# Redesigning an antibody Fv against an Lrp/AsnC family regulator

The target is an Lrp/AsnC family transcriptional regulator from Paracoccaceae, or one domain of it: MSHCVFVQLRCRPGTAYRVADAIALKEIHSEMYSTSGEYDLLLKLYIPDDADIGRYINEELLDVPEIERSLTTLTFRTF

The starting antibody Fv is: VH: QVQLQQSGPELVRPGVSVKISCKGSGYSHNKQAMHWVKQSHAESLEWIGVIAPWHNRPNYNQKFKDKATMTVDISSSTAYLELARLTSEDSAIYYCARRGEHSYQLHYWGQGTLVTVSS VL: DIVMTQTPKFLLVSAGDKVTITCKASQSIRRSLTWYQQKPGQSPKLLIYYADIRAAGVPDRFTGSGYGTDFTFTISTVQAEDLAVYFCQQRKSVTRTFGGGTKVEIK

A model of the two together, with the target as the first chain:
């Protein structure tokens, strides 16, 4: 089984689409959107229940150059 | 249910090109990347590359960079693999595949397209 | 490219035997290792991902383990329908690579 989390990424100015391309090649996201506001990208992830969520995100997602900030939102319930 | 339907077998002469299609169907409106895999024999799988349909931007295994061309037609949910200047070494089964909704491994596979290059 | 060395190439076993297949990566892929099963005449089927997580619907007899460069796939009690070629695949790098496959035959 897997757990749904959302991750917002702020990228160095001018790099958001290069970051998106790098993440697309990893194919670890269910959905990815470019966004306005404080963050540049919004990702929906399904993380295996047996995985350490923090380690999974750091090792599989946040090793992409030019990511300056991330915000992970855990979910509890789908309506 | 997501299904990937590939075009039928091809029997071709050396030196020509072939274009294989892979049509996605089922309830899926996301624009997932499509992978292509070559199987020369039962114990040989080789990754050809991946193409992201929303940018039509291929990433090729270097081995196939001069052999293969991947494209997508988003409006028809169809991916294409074109193989150029065929030789007998290109005879193989070619699969399209894409990731699952919740897992990022190749969960959905086409049925395979047999390409036979006869001299 | 990350080279995946898969051993053995061939196993002839009896129903009920334990099957063990190994893959070694030429550099660390952490947990980015996937196992596929391909039965005769069929497309590959996902069994194990992230080194040790079974895909939905995969029986408990199939297990994976490993981290870094050394990975193991096990069928605890092999059954007749497990006759297939098994492949490991790494996805740490952009260029995905497969192991050379292991053909499992049942006496």

Residues are numbered sequentially along each chain. Antibody residues are marked heavy or light, and unmarked residues belong to the target. The site runs from a helix bearing D21, A24, L25 and K26 through the loop E27, I28 and H29. It also takes in strand residues S2, S30, Y46 and P48, helix residues R55, Y56, E59 and E60, and loop residues D50, A51 and D63.

All structures, and all judgments of whether a mutation helps or harms binding, are computed rather than measured.

Mutant 1. The light chain receives R30N, Y50S, R91K and R96F. Originally, light R30 contacts E59 and pairs with D63, light Y50 lies against Y56 and E60, and light R91 hydrogen-bonds to the K26 backbone. Light R96 bonds to the L25 backbone and forms a salt bridge with E27. The mutant is predicted to bind worse than the starting design. No reliable pose emerges, but losing two salt bridges to an acidic surface is a plausible cause.

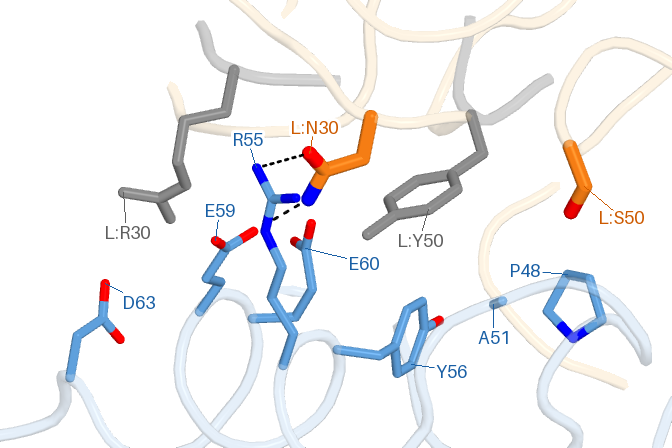
Light Y50S and R30N near Y56, E59, E60 and D63, with old side chains gray, new ones orange and target residues blue. Each close-up shows one of several predicted models, with close polar atoms joined by dashes; the description keeps to bonds found in a majority of the models.

Mutant 2. Heavy A33V, H35M, R99N and H102I are combined. Heavy A33 grazes E27, while hydrogen bonds join heavy H35 to E27, heavy R99 to the E27 and H29 backbones, and heavy H102 to Y46. Predicted affinity is about unchanged, so the starting design stays. Heavy M35 and I102 contribute little contact, but heavy V33 meets A24 and E27, heavy N99 keeps the E27 backbone bond, and heavy K31 and Q32 bond to H29. Gains may offset losses.

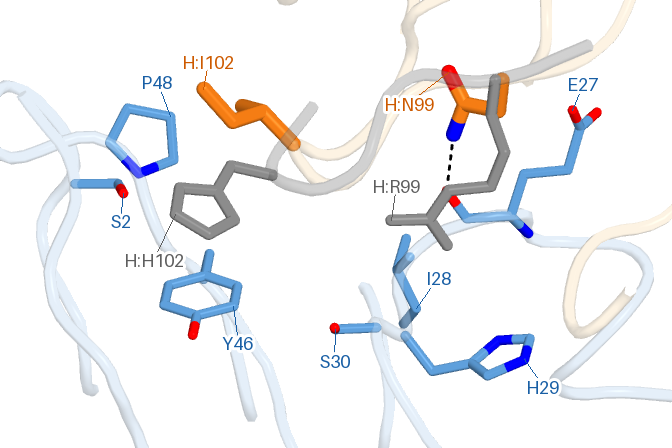
Heavy R99N and H102I with S2, E27, H29 and Y46.

Mutant 3. The mutations are heavy V50M, H55Y and R99H with light Y50M. Heavy V50 and H55 only brush L25 and D21, respectively; heavy R99 holds the loop backbone, and light Y50 covers Y56 and E60. The calculation shows no clear preference. Heavy M50 reaches L25 and E27, heavy Y55 meets A24, and heavy H99 bonds to E27, perhaps compensating for the lost contacts with H29 and E60.

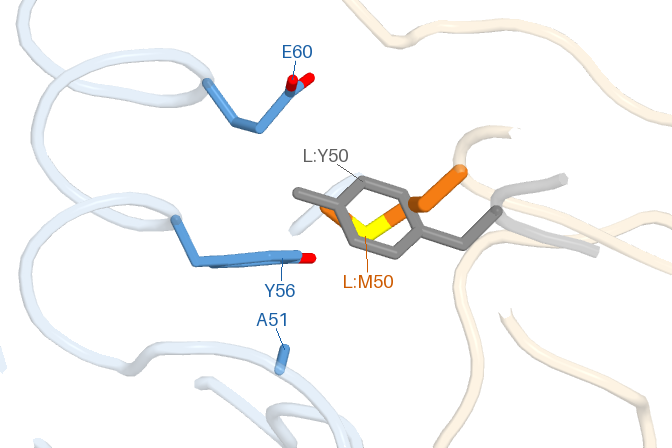
Light Y50M beside A51, Y56 and E60.

Mutant 4. Heavy H35I, heavy R99Y and light R96D replace three polar partners of E27. Predicted affinity falls steeply. The complex cannot be modelled with confidence, but an aspartate in place of light R96 would probably repel the glutamate that the arginine attracts.

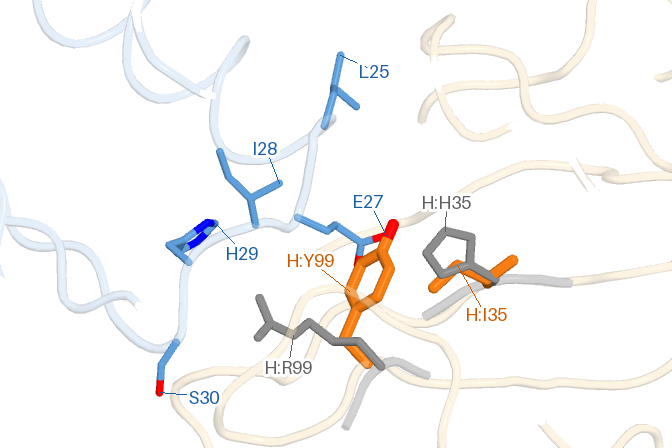
Heavy R99Y and H35I, laid onto the earlier design's pose, near L25, E27 and H29.

Mutant 5. Heavy H35E accompanies light R30N, Y50L and R96M. Heavy H35 and light R96 hold E27, while the other two residues cover Y56, E59, E60 and D63. The calculation strongly disfavors the mutant and gives no dependable placement. A likely problem is that E27 loses a positive partner and gains a negative neighbor.

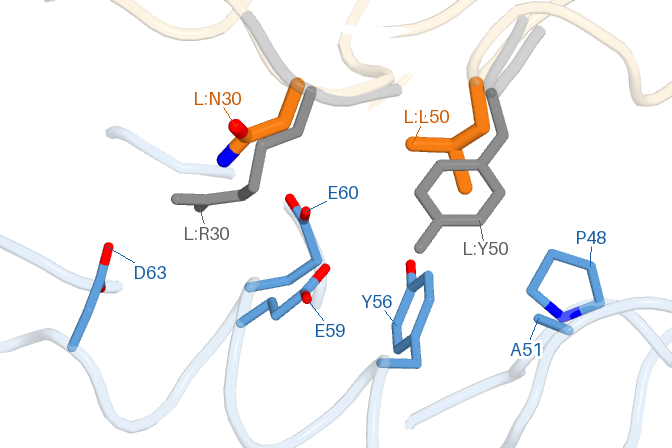
Light Y50L and R30N, laid onto the earlier design's pose, near Y56, E59, E60 and D63.

Mutant 6. Light R91N alone replaces the arginine bonded to the K26 backbone. Predicted binding holds level, and the starting design is retained. The asparagine makes no lasting contact, while light R30 gains a salt bridge with E60. The K26 bond therefore seems dispensable.

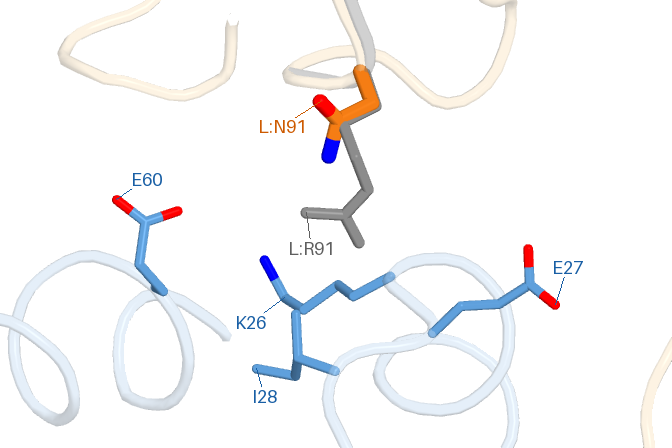
Light R91N with K26, E27, I28 and E60.

Mutant 7. Heavy R99P and H102L join light R91H and R96N. The old residues bond to Y46 and to the backbone at L25, K26, E27 and H29, and light R96 also pairs with the charge of E27. The mutant is predicted to bind far worse. Its pose is uncertain, but proline cannot donate hydrogen bonds and asparagine cannot form a salt bridge, so the hold on the loop is probably lost.

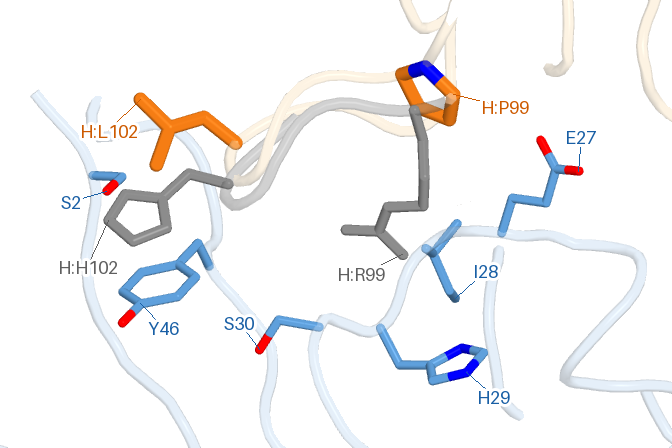
Heavy H102L and R99P near S2, E27, H29 and Y46.

Mutant 8. Heavy A33P, A52L and S103V alter three small residues, of which only heavy A33 makes even a faint contact, with E27. Predicted affinity rises, and this becomes the best design so far. Heavy P33 rests on E27 and heavy L52 on A24 and L25, while heavy V103 has no steady partner. Added nonpolar packing that spares the polar partners of E27 is the likely benefit, though no mutation is isolated.

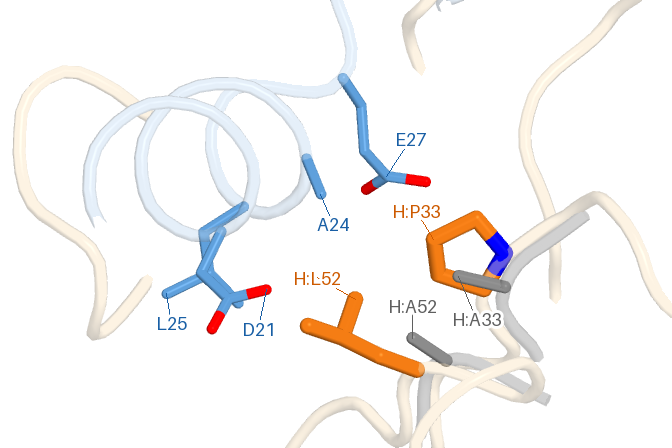
Heavy A52L and A33P with D21, A24, L25 and E27.

Mutant 9. Heavy H102E replaces a histidine that now simply leans on Y46. The change is computed to be neutral and is not kept. Glutamate preserves that packing and adds a hydrogen bond to S2, which may only repay the cost of displacing water.

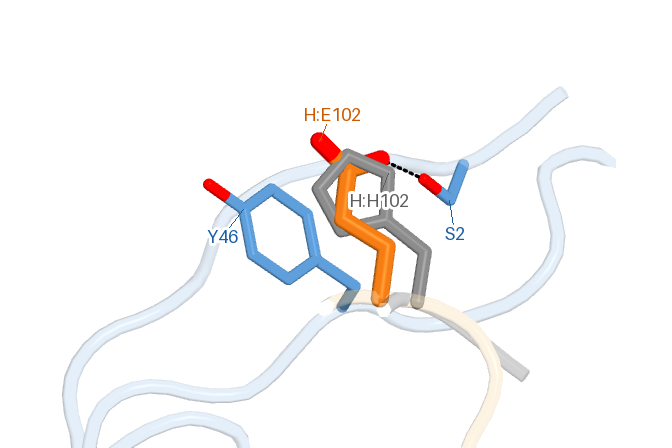
Heavy H102E beside S2 and Y46.

Mutant 10. Heavy R99K exchanges an arginine bonded to the H29 backbone. Predicted affinity hardly moves, so the arginine stays. Lysine makes the same bond and lies against E27, suggesting that either positive donor serves here.

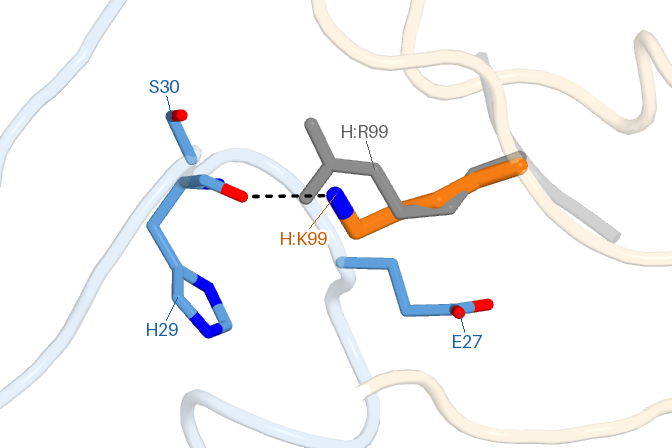
Heavy R99K with E27, H29 and S30.

Mutant 11. Heavy Y104R comes with light S32N, Y50W and V94A. Heavy Y104 lies along E27, I28 and H29 and bonds to the I28 and Y46 backbones. Light S32 bonds to E60, light Y50 covers Y56 and E60, and light V94 touches L25. The calculation neither favors nor disfavors the set, and it is dropped. Light N32 and W50 preserve their contacts, and new salt bridges, from heavy R104 to E60 and light R91 to E27, may balance the lost backbone bonds and L25 contact.

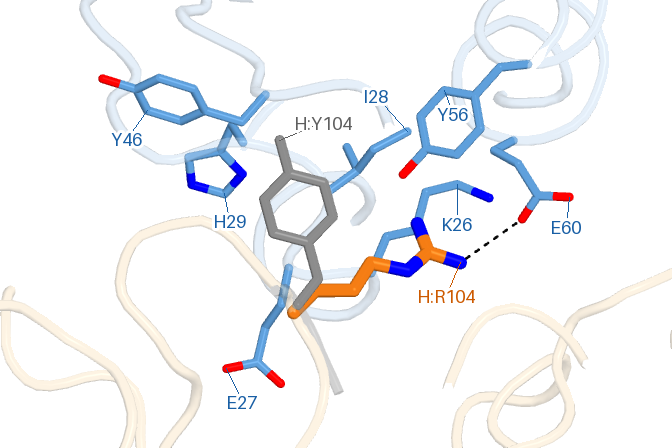
Heavy Y104R among E27, I28, H29, Y46 and E60.

Mutant 12. Light R30L replaces an arginine that rests on E59 and bonds to its backbone. The mutation is computed to be favorable and is carried forward. Leucine still packs against E59; light K92 gains a salt bridge with D63 and light Y50 reaches A51, although heavy Y104 loses its I28 bond. Nonpolar packing appears sufficient here, and the benefit may come partly from the neighbors' adjustment.

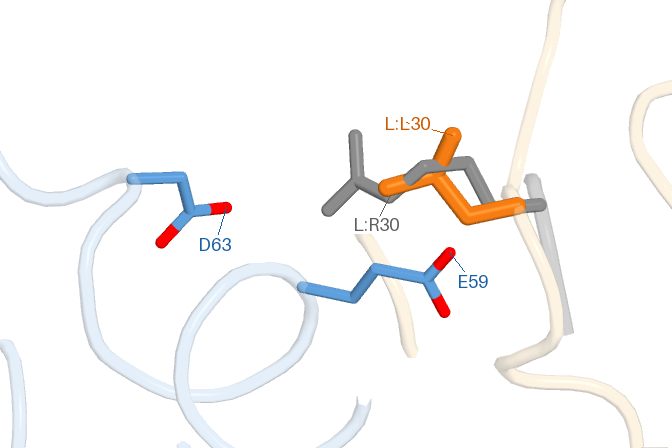
Light R30L near E59 and D63.

Mutant 13. Heavy R57L is combined with light R91K and V94F. Heavy R57 forms a salt bridge with D21, light R91 bonds to the K26 and E27 backbones, and light V94 touches L25. Predicted affinity falls. Light K91 and F94 maintain those contacts, whereas heavy L57 finds no partner, making the lost salt bridge the likeliest cause.

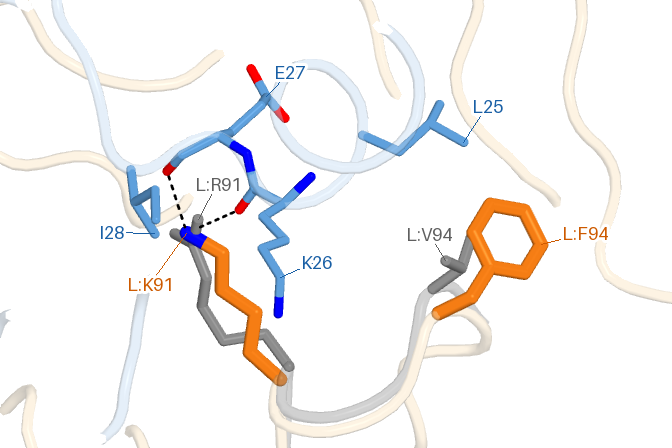
Light R91K and V94F with L25, K26, E27 and I28.

Mutant 14. Heavy W54Y and H102E join light I53T and R91K. Beforehand, heavy W54 has no steady contact, heavy H102 leans on Y46, light I53 touches P48 and D50, and light R91 bonds to the K26 and E27 backbones. The calculation favors this mutant, which becomes the best design so far. Heavy Y54 remains unengaged, heavy E102 bonds to S2, light T53 keeps P48, and light K91 bonds to and packs against E27. Framework residue light Y67 gains bonds to R55 and E59, while light Y49 loses P48 and light Y50 loses a bond to E59. The gain may reflect this rearrangement and cannot be assigned to one mutation.

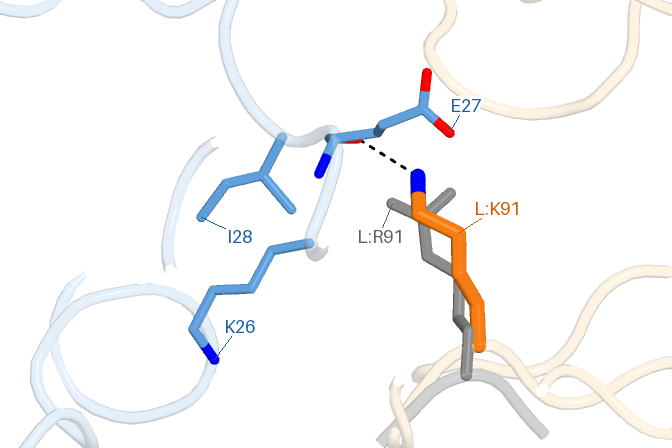
Light R91K beside K26, E27 and I28.

Mutant 15. Heavy P33K accompanies light Y49W and T53Y. Heavy P33 rests on E27 and light T53 on P48, which light Y49 only skims. The mutant is predicted to bind much worse. Heavy K33 adds a bond to the A24 backbone, both new aromatics meet P48, and light Y53 also reaches D50 and A51. However, heavy E101 and Y104 lose bonds to S30, and light Y50 leaves A51. The larger side chains may push the antibody out of its close fit.

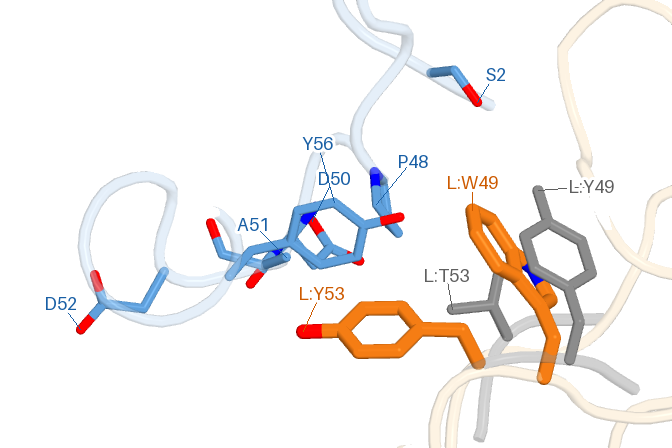
Light T53Y and Y49W near P48, D50 and A51.

Mutant 16. The heavy chain receives H55N, R99K, E101D and E102R. Heavy H55 has no regular partner, heavy R99 contacts E27 and H29, the heavy E101 backbone bonds to S30, and heavy E102 contacts S2 and Y46. Predicted binding is essentially the same, and the set is not adopted. Most contacts persist, heavy R102 bonds to Y46 instead of S2, and new bonds join heavy Y54 to D21 and light R96 to the K26 backbone. Charge seems to matter little at heavy 102.

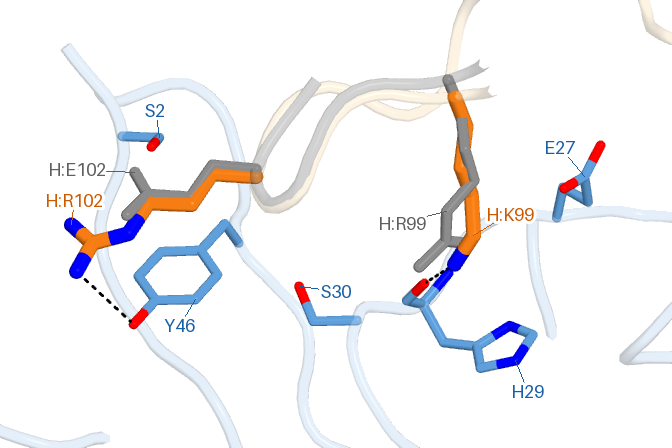
Heavy R99K and E102R with S2, E27, H29 and Y46.

Mutant 17. Heavy H35S, heavy E102V and light S32H replace residues that hydrogen-bond to E27, S2 and E60, respectively. The combination is computed to be highly unfavorable. Light H32 keeps the E60 bond, but heavy S35 falls short of E27 and heavy V102 retains only its packing against Y46. Heavy Y104 also loses a bond to S30, and light Y50 leaves A51 and E60. Since mutant 2 tolerates changes at both heavy positions, the cause may be crowding by light H32 or the sum of uncompensated losses.

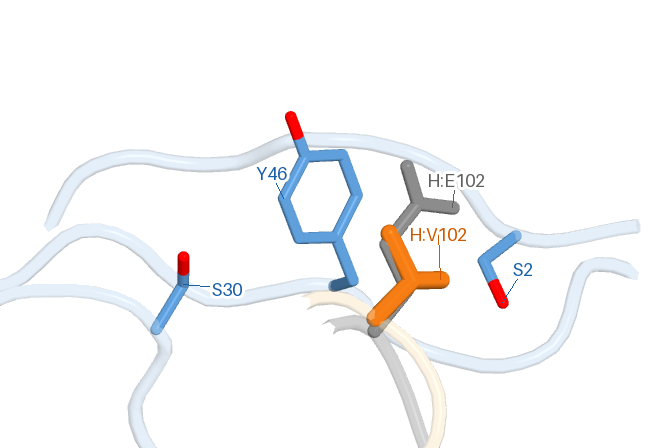
Heavy E102V near S2, S30 and Y46.

The best design overall is mutant 14, which is predicted to bind far better than the starting Fv through a confidently modelled interface. It carries heavy A33P, A52L, W54Y, H102E and S103V, with light R30L, I53T and R91K.

Its sequence is: VH: QVQLQQSGPELVRPGVSVKISCKGSGYSHNKQPMHWVKQSHAESLEWIGVILPYHNRPNYNQKFKDKATMTVDISSSTAYLELARLTSEDSAIYYCARRGEEVYQLHYWGQGTLVTVSS VL: DIVMTQTPKFLLVSAGDKVTITCKASQSILRSLTWYQQKPGQSPKLLIYYADTRAAGVPDRFTGSGYGTDFTFTISTVQAEDLAVYFCQQKKSVTRTFGGGTKVEIK

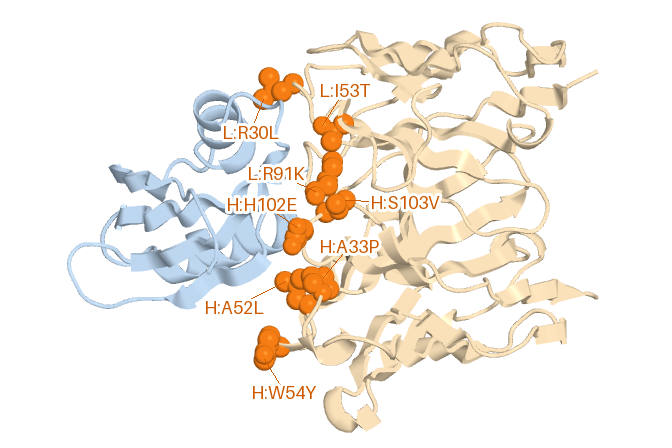
The whole final complex, with the target pale blue, the antibody pale orange and side chains that differ from the start as orange spheres.

The predictions favor a binder that surrounds E27 and its loop with positive charge and hydrogen-bond donors. Light R96 supplies the salt bridge, heavy H35 adds a hydrogen bond, and arginine or lysine suits heavy 99 and light 91. Heavy Y104 lies along the loop and, with the heavy E101 backbone, holds S30.

Around this center, the calculation favors moderate nonpolar packing, as with proline at heavy 33 and leucines at heavy 52 and light 30. The preferred design also has an aromatic at light 50 over Y56, small residues at light 32 and 53, light Y67 bonded to R55 and E59, and heavy R57 and light K92 paired with D21 and D63. Heavy 102 accepts varied side chains.

The predictions argue most consistently against replacing light R96: every mutant lacking it is disfavored and has no reliable pose, although it is never changed alone. They also caution against acidic residues beside E27, removal of the D21 salt bridge, and added bulk that gains local contacts at the expense of the bonds to S30.